Replacements in a nanobody directed at a cytoplasmic protein

The target is a cytoplasmic protein, or possibly one domain of it. Its site is mostly helical, mixes charged and nonpolar side chains, and extends into a loop near the C terminus. All structures and binding effects described here are computed, and none is measured.

Target sequence: MRSLEAAFEDLSKSRFRSRFKLRAREQADLDRHGLEVIRGHAARFVSERLAPAEPANDGQQTPMRNHPVFVAQHATATCCRSCLAKWHGIAPHRALTEAEQRYICDVIVAWLEPRHDSSKVELPRQRALF

Starting nanobody (VHH) sequence: QLQLVETGGGLVKPGGSLRLSCVVSGFDFTILTPMWVRQAPGKELEWVSSIYAFLGITYYEDSVKGRFTISTDNAKNTLYLQMSSLKPEDTAVYYCARKIISLSGAISTHWGQGTQVTVSS

Predicted complex (target, then binder):
């Protein structure tokens, strides 16, 4: 596993990884559900599709589109076990640990968070602060 | 026990400058986009600036663009707001806020206690 800063620095240098953007349906799903629910989706997808020692569909574990998590996984190279090895230093041919699964989910959320209207961070109600 | 502590507020004349700091301590969580939020007397909270720390992409409210600069020093777990060309309408309590992913995966926003900035002749 790597620091998020180091991983994102390397990803920024990749033309392929930098081209992924949410389309309208994926953006609407992200905005409707919010980051916490979407992280829950990511945790389920990672645990089911990536975490086994020898996951099915080698190299093709993650669909390309139609869910904001899938787009984020391709943008962050968290989409398959070989990408996890190359970009995140997570060895293949063994089950992912809980810590590795949390790391992958955190990378996904870190990519999505500024795209969840980052200029309008959810503000507490004025009464809640005072 | 996560703590966010703002410093650097004070009284300054119009046209002056201040640098706000926010130090995070007791931290074992993943920090997402940190931000500055302010509240002028009798007004609602207003978002001021955010930084996507992983790539250094910055966002500003229109009234502060060109006058305020947000930055981070990740080695010191510190968020900064450099304020220049201050105006009386910038008078407010300034809060540091950070969105955090817990070890359980819950996402929450944490707030500091605030630091007073007063711009007056």
């Amino acid at each position: 596993m790597r620091s998020l800063e180091a991983a994102f620095e390397d990803l920024s240098k990749s033309r392929f990884r930098s081209r992924f953007k949410l389309r309208a349906r994926e953006q609407a799903d992200l905005d409707r559900h919010g980051l916490e629910v979407i992280r829950g989706h990511a945790a389920r997808f990672v645990s089911e599709r990536l975490a086994p020692a020898e996951p099915a569909n080698d190299g093709q574990q993650t669909p390309m589109r139609n869910h904001p998590v899938f787009v984020a996984q391709h943008a962050t190279a968290t989409c398959c076990r070989s990408c996890l090895a190359k970009w995140h230093g997570i060895a293949p041919h063994r089950a992912l640990t809980e810590a590795e699964q949390r790391y992958i989910c955190d990378v996904i959320v870190a990519w999505l968070e500024p795209r969840h209207d980052s200029s309008k961070v959810e503000l507490p109600r004025q009464r809640a602060l005072f | 026990q996560l703590q966010l502590v703002e410093t650097g507020g004070g009284l300054v004349k119009p046209g002056g400058s201040l640098r706000l700091s926010c130090v995070v301590s007791g931290f074992d969580f993943t920090i997402l986009t940190p931000m500055w939020v302010r509240q002028a007397p009798g007004k609602e909270l207003e978002w001021v600036s955010s930084i996507y720390a992983f790539l250094g992409i910055t966002y500003y409210e229109d009234s502060v663009k060109g006058r305020f600069t947000i930055s981070t020093d990740n080695a010191k777990n510190t968020l900064y707001l450099q304020m220049s060309s201050l105006k009386p309408e910038d008078t407010a309590v300034y809060y540091c806020a950070r969105k955090i992913i817990s070890l359980s995966g819950a996402i929450s926003t944490h707030w500091g206690q605030g630091t007073q900035v007063t711009v007056s002749s």

Numbering is sequential along each chain and follows no antibody scheme. Residues belong to the binder unless labelled as the target's.

1. M35A/A106K/I107L alters the starting design, in which M35 of CDR1 rests on target V121, while in CDR3 A106 grazes target E36 and I107 lies against target L35. When these replacements are introduced, the predicted complex is weaker, and the start remains the running best. No reliable pose emerges. Trimming or reshaping two nonpolar contacts may be responsible, but the three effects cannot be separated.

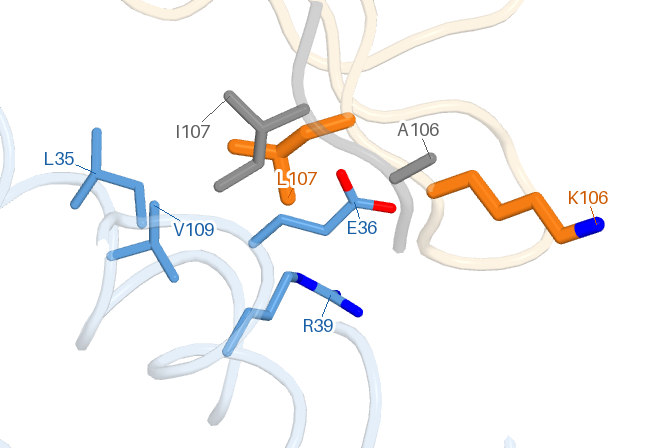
I107L and A106K beside target L35, E36, R39 and V109, with old side chains gray, new ones orange and target residues blue. In every panel, a dashed line is a polar contact in that particular model; some don't hold up in repeat predictions, and the text doesn't count them.

2. K99R exchanges a CDR3 lysine that only brushes target L35, E113 and V121. It seems that this replacement, when placed in the running best, is highly unfavorable to predicted binding, and it is dropped. The binder cannot be placed with confidence. Since the charge is conserved, the broader guanidinium group may fit poorly in these surroundings.

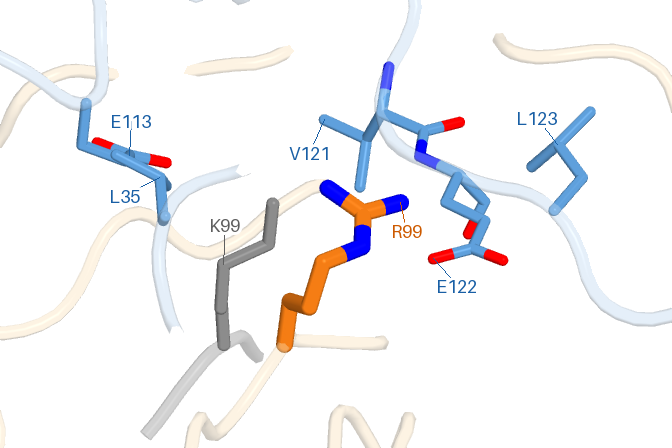
K99R, laid onto the earlier design's pose, near target L35, E113 and V121.

3. T30A/Y52F/G105S spans all three CDRs. T30 hydrogen-bonds to target D106, Y52 bonds to the backbone of target A110 and lies against target A110 and P114, and G105 skims target R39. The set leaves the predicted hold of the binder far looser and is discarded. The pose is uncertain. Removing two bonding hydroxyls could contribute, as could losing the flexibility of glycine.

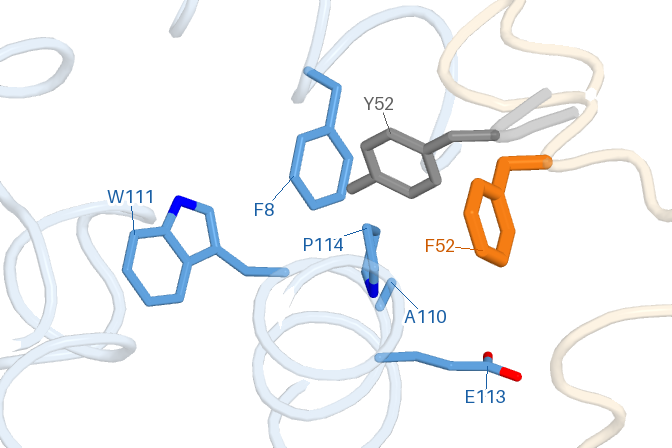
Y52F among target F8, A110, W111, E113 and P114.

4. P34S/K99R/A106K changes a CDR1 proline with no stable target contact, along with the lightly engaged K99 and A106. With these replacements, the modelled complex is tighter, and this variant becomes the running best. The pose shifts and R99 forms a salt bridge with target E113, while S34 still lacks a steady partner and K106 only grazes target E36. L55 gains contact with target P114 and L103 with target R102, whereas Y52 releases target A110 and K43 loses its backbone bond to target Q126. Because K99R alone fares badly, arginine apparently needs one or both companions. Removing the proline may relax the backbone enough for the bridge to form, though no variant isolates this.

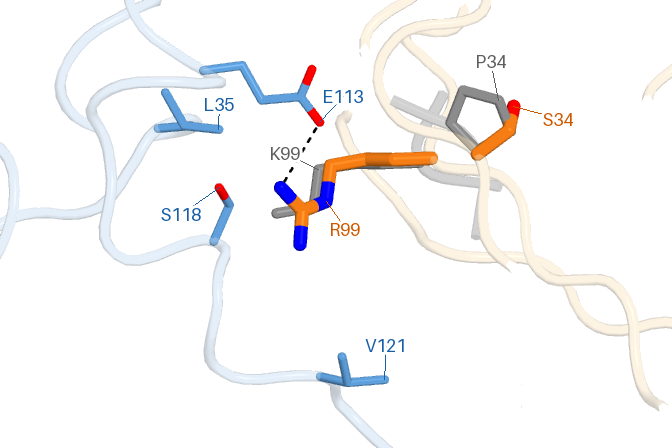
K99R and P34S with target L35, E113, S118 and V121.

5. I107Y puts an aromatic ring where isoleucine meets target L35. In the running best, it appears strongly unfavorable to computed binding and is not kept. No dependable pose is obtained, but the long, rigid tyrosine is plausibly too large for a space that suits a branched aliphatic side chain.

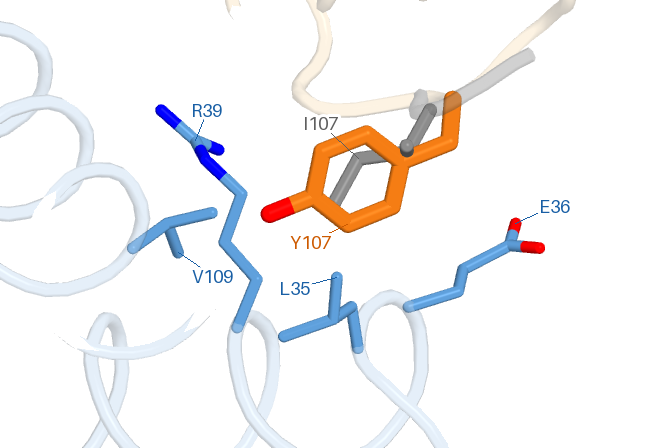
I107Y next to target L35, E36, R39 and V109.

6. T33D/F54N/K106R affects T33, which hydrogen-bonds to target E113 through backbone and side chain, F54 of CDR2, which nestles among target L4, E5, F8 and A110, and the peripheral K106. It leaves the modelled hold much looser than that of the running best, with no settled pose. Aspartate would be expected to repel the target glutamate, and asparagine gives up a broad hydrophobic surface; either might suffice.

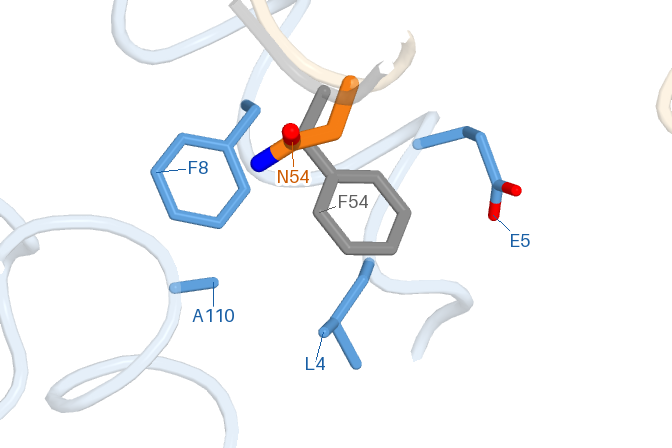
F54N, laid onto the earlier design's pose, with target L4, E5, F8 and A110.

7. T33N changes only the threonine bonded to target E113. When it is introduced, the predicted complex is far weaker, so T33 stays. The geometry is unresolved. Asparagine is neutral and can donate hydrogen bonds, which suggests that size and shape matter here apart from charge.

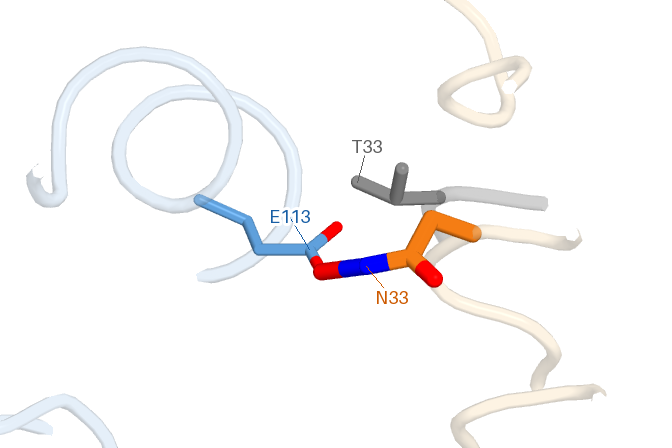
T33N beside target E113.

8. I101Q replaces a CDR3 isoleucine lying across target R39, D106 and V109. It seems very unfavorable to predicted binding and is set aside. No trustworthy pose results. Despite the nearby charges, this position probably needs nonpolar bulk against the valine and the carbon portions of its neighbors.

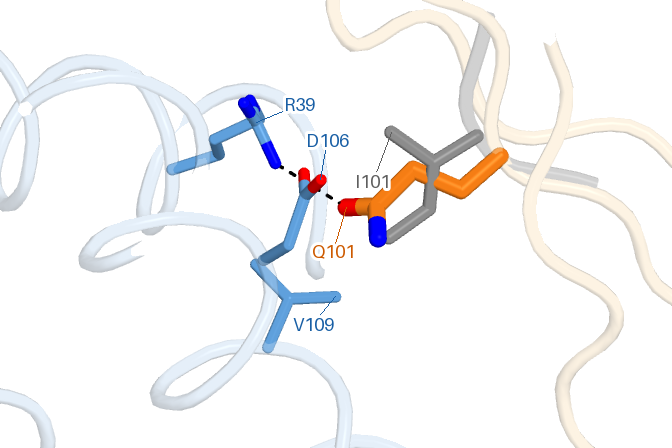
I101Q with target R39, D106 and V109.

9. L103Y/K106Q/I107N alters CDR3 where L103 leans on target R102, K106 brushes target E36 and I107 meets target L35. It leaves the computed hold far looser, and the running best stands. The binder finds no clear placement. A polar asparagine facing the target leucine is one possible cause, but the other replacements may share the cost.

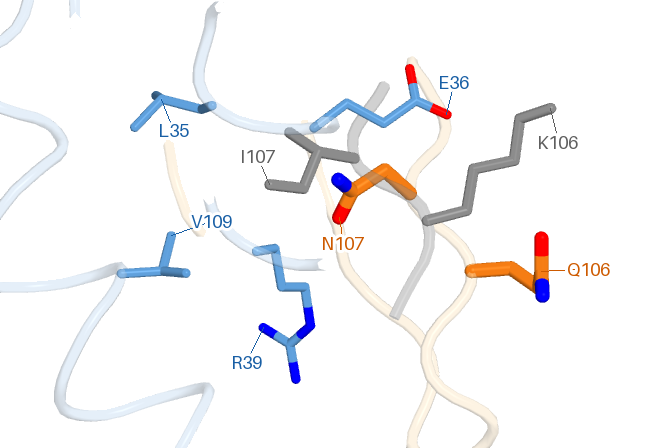
I107N and K106Q near target L35, E36, R39 and V109.

10. F54W/L55Y/G105R enlarges three residues: F54, against target L4, E5, F8 and A110; L55, against target F8 and P114; and G105, at the edge of target R39. With all three in place, the predicted complex is much weaker, and none is retained. The pose is unreliable. Crowding at CDR2 and repulsion between the new arginine and target R39 are both plausible.

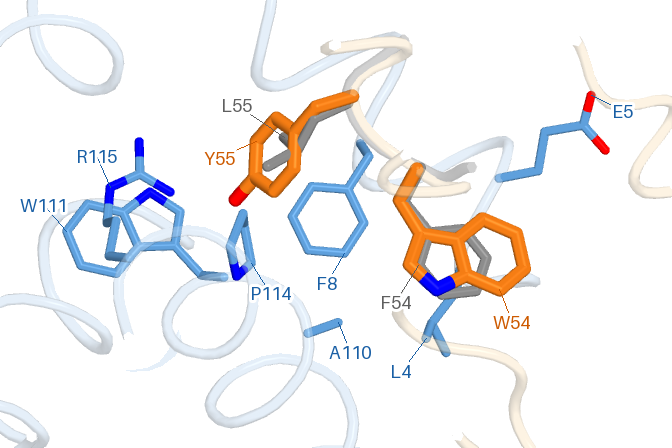
L55Y and F54W among target L4, E5, F8, A110 and P114.

11. Y52W enlarges the CDR2 aromatic residue, which in the running best rests on target E113 and P114. It appears highly favorable to predicted binding and is carried forward. W52 lies against target F8, A110 and P114 and hydrogen-bonds to the backbone of target A110. The pose shifts: L55 moves from target P114 to target S12, and the backbones of G105 and I107 bond to target R39 and E36, respectively. Bonds from T30 to target D106 and from N74 to target E5 disappear. The indole probably succeeds by covering the nonpolar patch more fully while offering its NH to a backbone carbonyl.

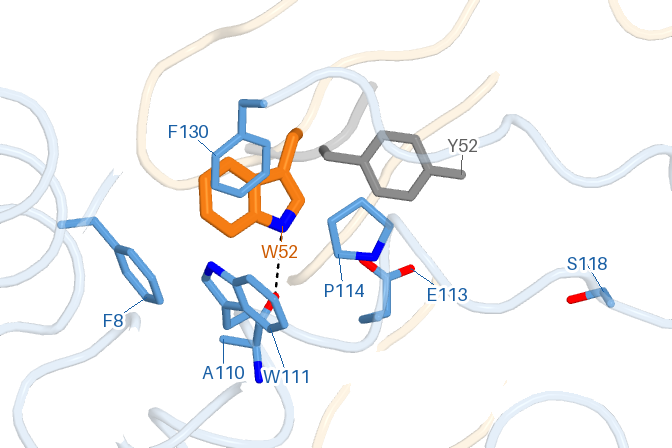
Y52W with target F8, A110, W111, E113 and P114.

12. W52I/Y59N/R99L replaces that tryptophan, the arginine paired with target E113, and Y59 of CDR2, which has no consistent target contact. It leaves the predicted hold far looser than that of the running best. No convincing pose remains. Isoleucine lacks both the ring and its hydrogen-bond donor, and leucine cannot form a salt bridge, so two anchors are probably lost together.

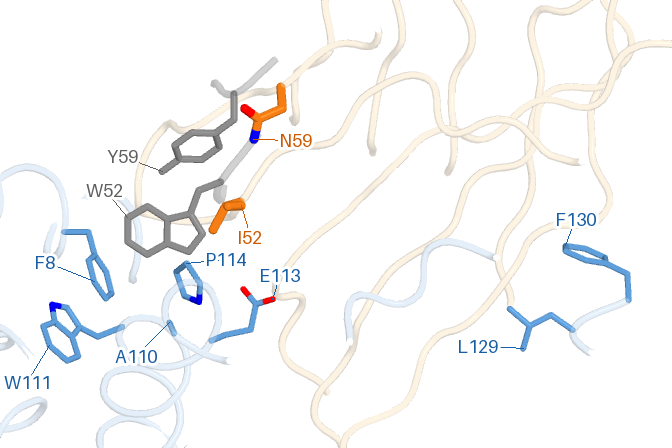
W52I and Y59N with target F8, A110, E113, P114 and F130.

13. M35W/L55A/I107R changes M35, now without a steady partner, L55, which touches target S12, and I107, now seated among target L35, E36, R39 and V109. When the set is introduced, the modelled complex is far weaker, and it is dropped. The new contacts cannot be assigned. Arginine may be ill suited beside target L35 and R39, although the bulky W35 or shortened A55 could also matter.

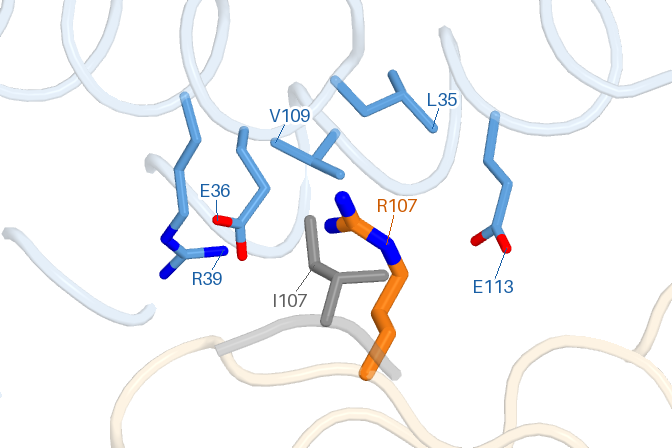
I107R near target L35, E36, R39, V109 and E113.

14. T33G/M35A/L55V shrinks the threonine bonded to target E113, the disengaged M35 and the leucine on target S12. It seems unfavorable to computed binding and is not adopted. In a shifted pose, G33 bonds to target E113 through its backbone, A35 touches target F130, and V55 meets target F8 and P114. T30 regains its bond to target D106. W52 turns to target E113, giving up target F8 and its bond to target A110, and F54 also loses target A110. The new contacts apparently fail to compensate for poorer seating of the two aromatics.

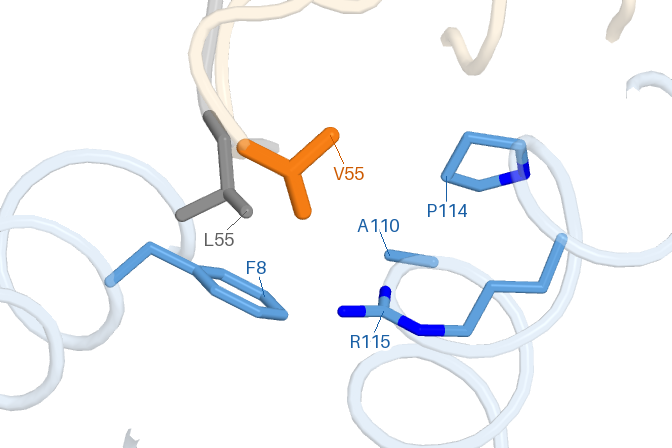
L55V, with the old binder laid onto the new pose, beside target F8, A110, P114 and R115.

15. L32V/Y59W/L103V involves L32 of CDR1, which lies on target A110 and E113, the unpartnered Y59, and L103, now only grazing target R102. It leaves the modelled hold looser, and the running best is unchanged. Both valines keep the partners of the leucines, and W59 adds contact with target P114, so the contacts do not explain the decline.

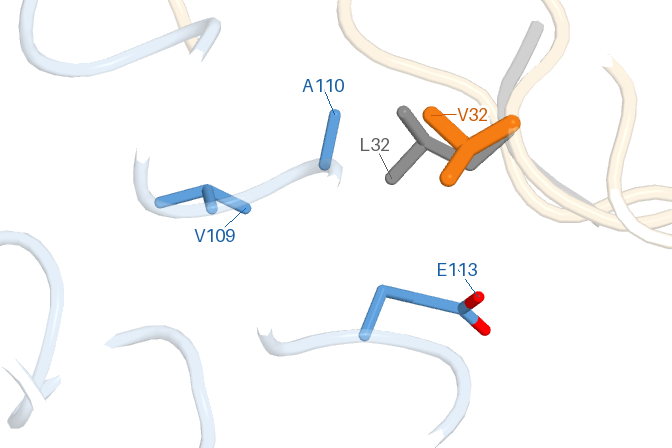
L32V with target V109, A110 and E113.

16. L32W/L55Y/I107W makes three aliphatic residues aromatic: L32 on target A110 and E113, L55 on target S12, and I107 among target L35, E36, R39 and V109. With these replacements, the predicted complex is much weaker, and they are rejected. No pose is well defined. Overfilling is a likely reason, in keeping with the result for I107Y alone.

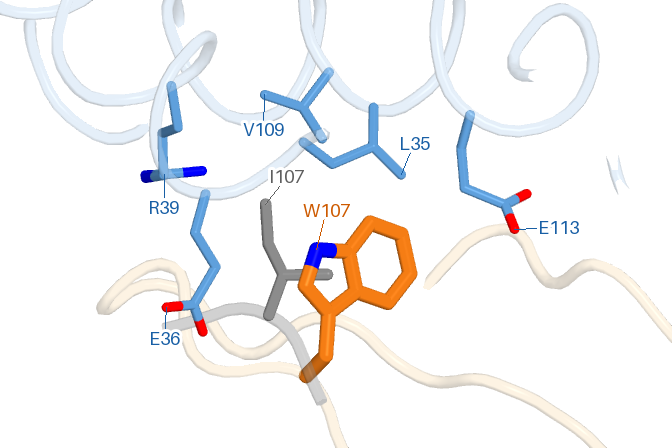
I107W beside target L35, E36, R39, V109 and E113.

The best design overall is that of trial 11, which carries P34S/Y52W/K99R/A106K relative to the start. It is predicted to bind far better than the start, and its interface is modelled with moderate confidence.

Final sequence: QLQLVETGGGLVKPGGSLRLSCVVSGFDFTILTSMWVRQAPGKELEWVSSIWAFLGITYYEDSVKGRFTISTDNAKNTLYLQMSSLKPEDTAVYYCARRIISLSGKISTHWGQGTQVTVSS

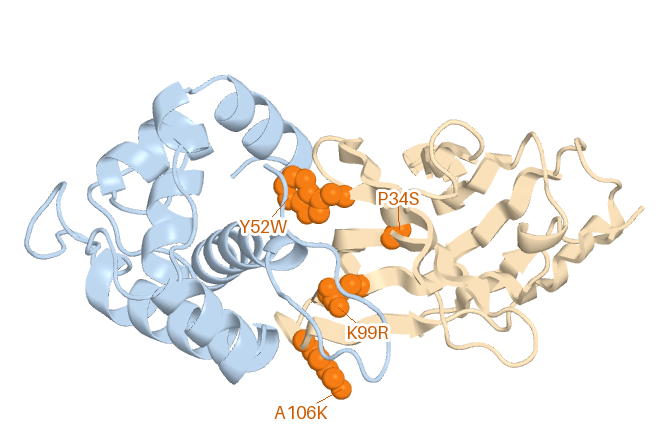
The whole final complex, with the target pale blue, the binder pale orange and side chains that differ from the start as orange spheres.

Against this target, the predictions favor an aromatic pair in CDR2: tryptophan at 52, covering target F8, A110 and P114 and bonding to the backbone, with F54 alongside on target L4, E5, F8 and A110. Target E113 is best served by a small hydroxyl side chain at 33 and arginine at 99, the latter favored only in the company of S34 and K106. In CDR3, isoleucines at 101 and 107 suit the surface around target V109 and L35. Leucines at 32 and 55, and framework V37 and W111 on target L123, complete the interface, though their individual contributions are untested. Single replacements argue most clearly against asparagine at 33, glutamine at 101 and tyrosine at 107. Combined ones suggest, less directly, avoiding a negative charge beside target E113, loss of the rings at 52 and 54, and enlargement of several interface side chains at once.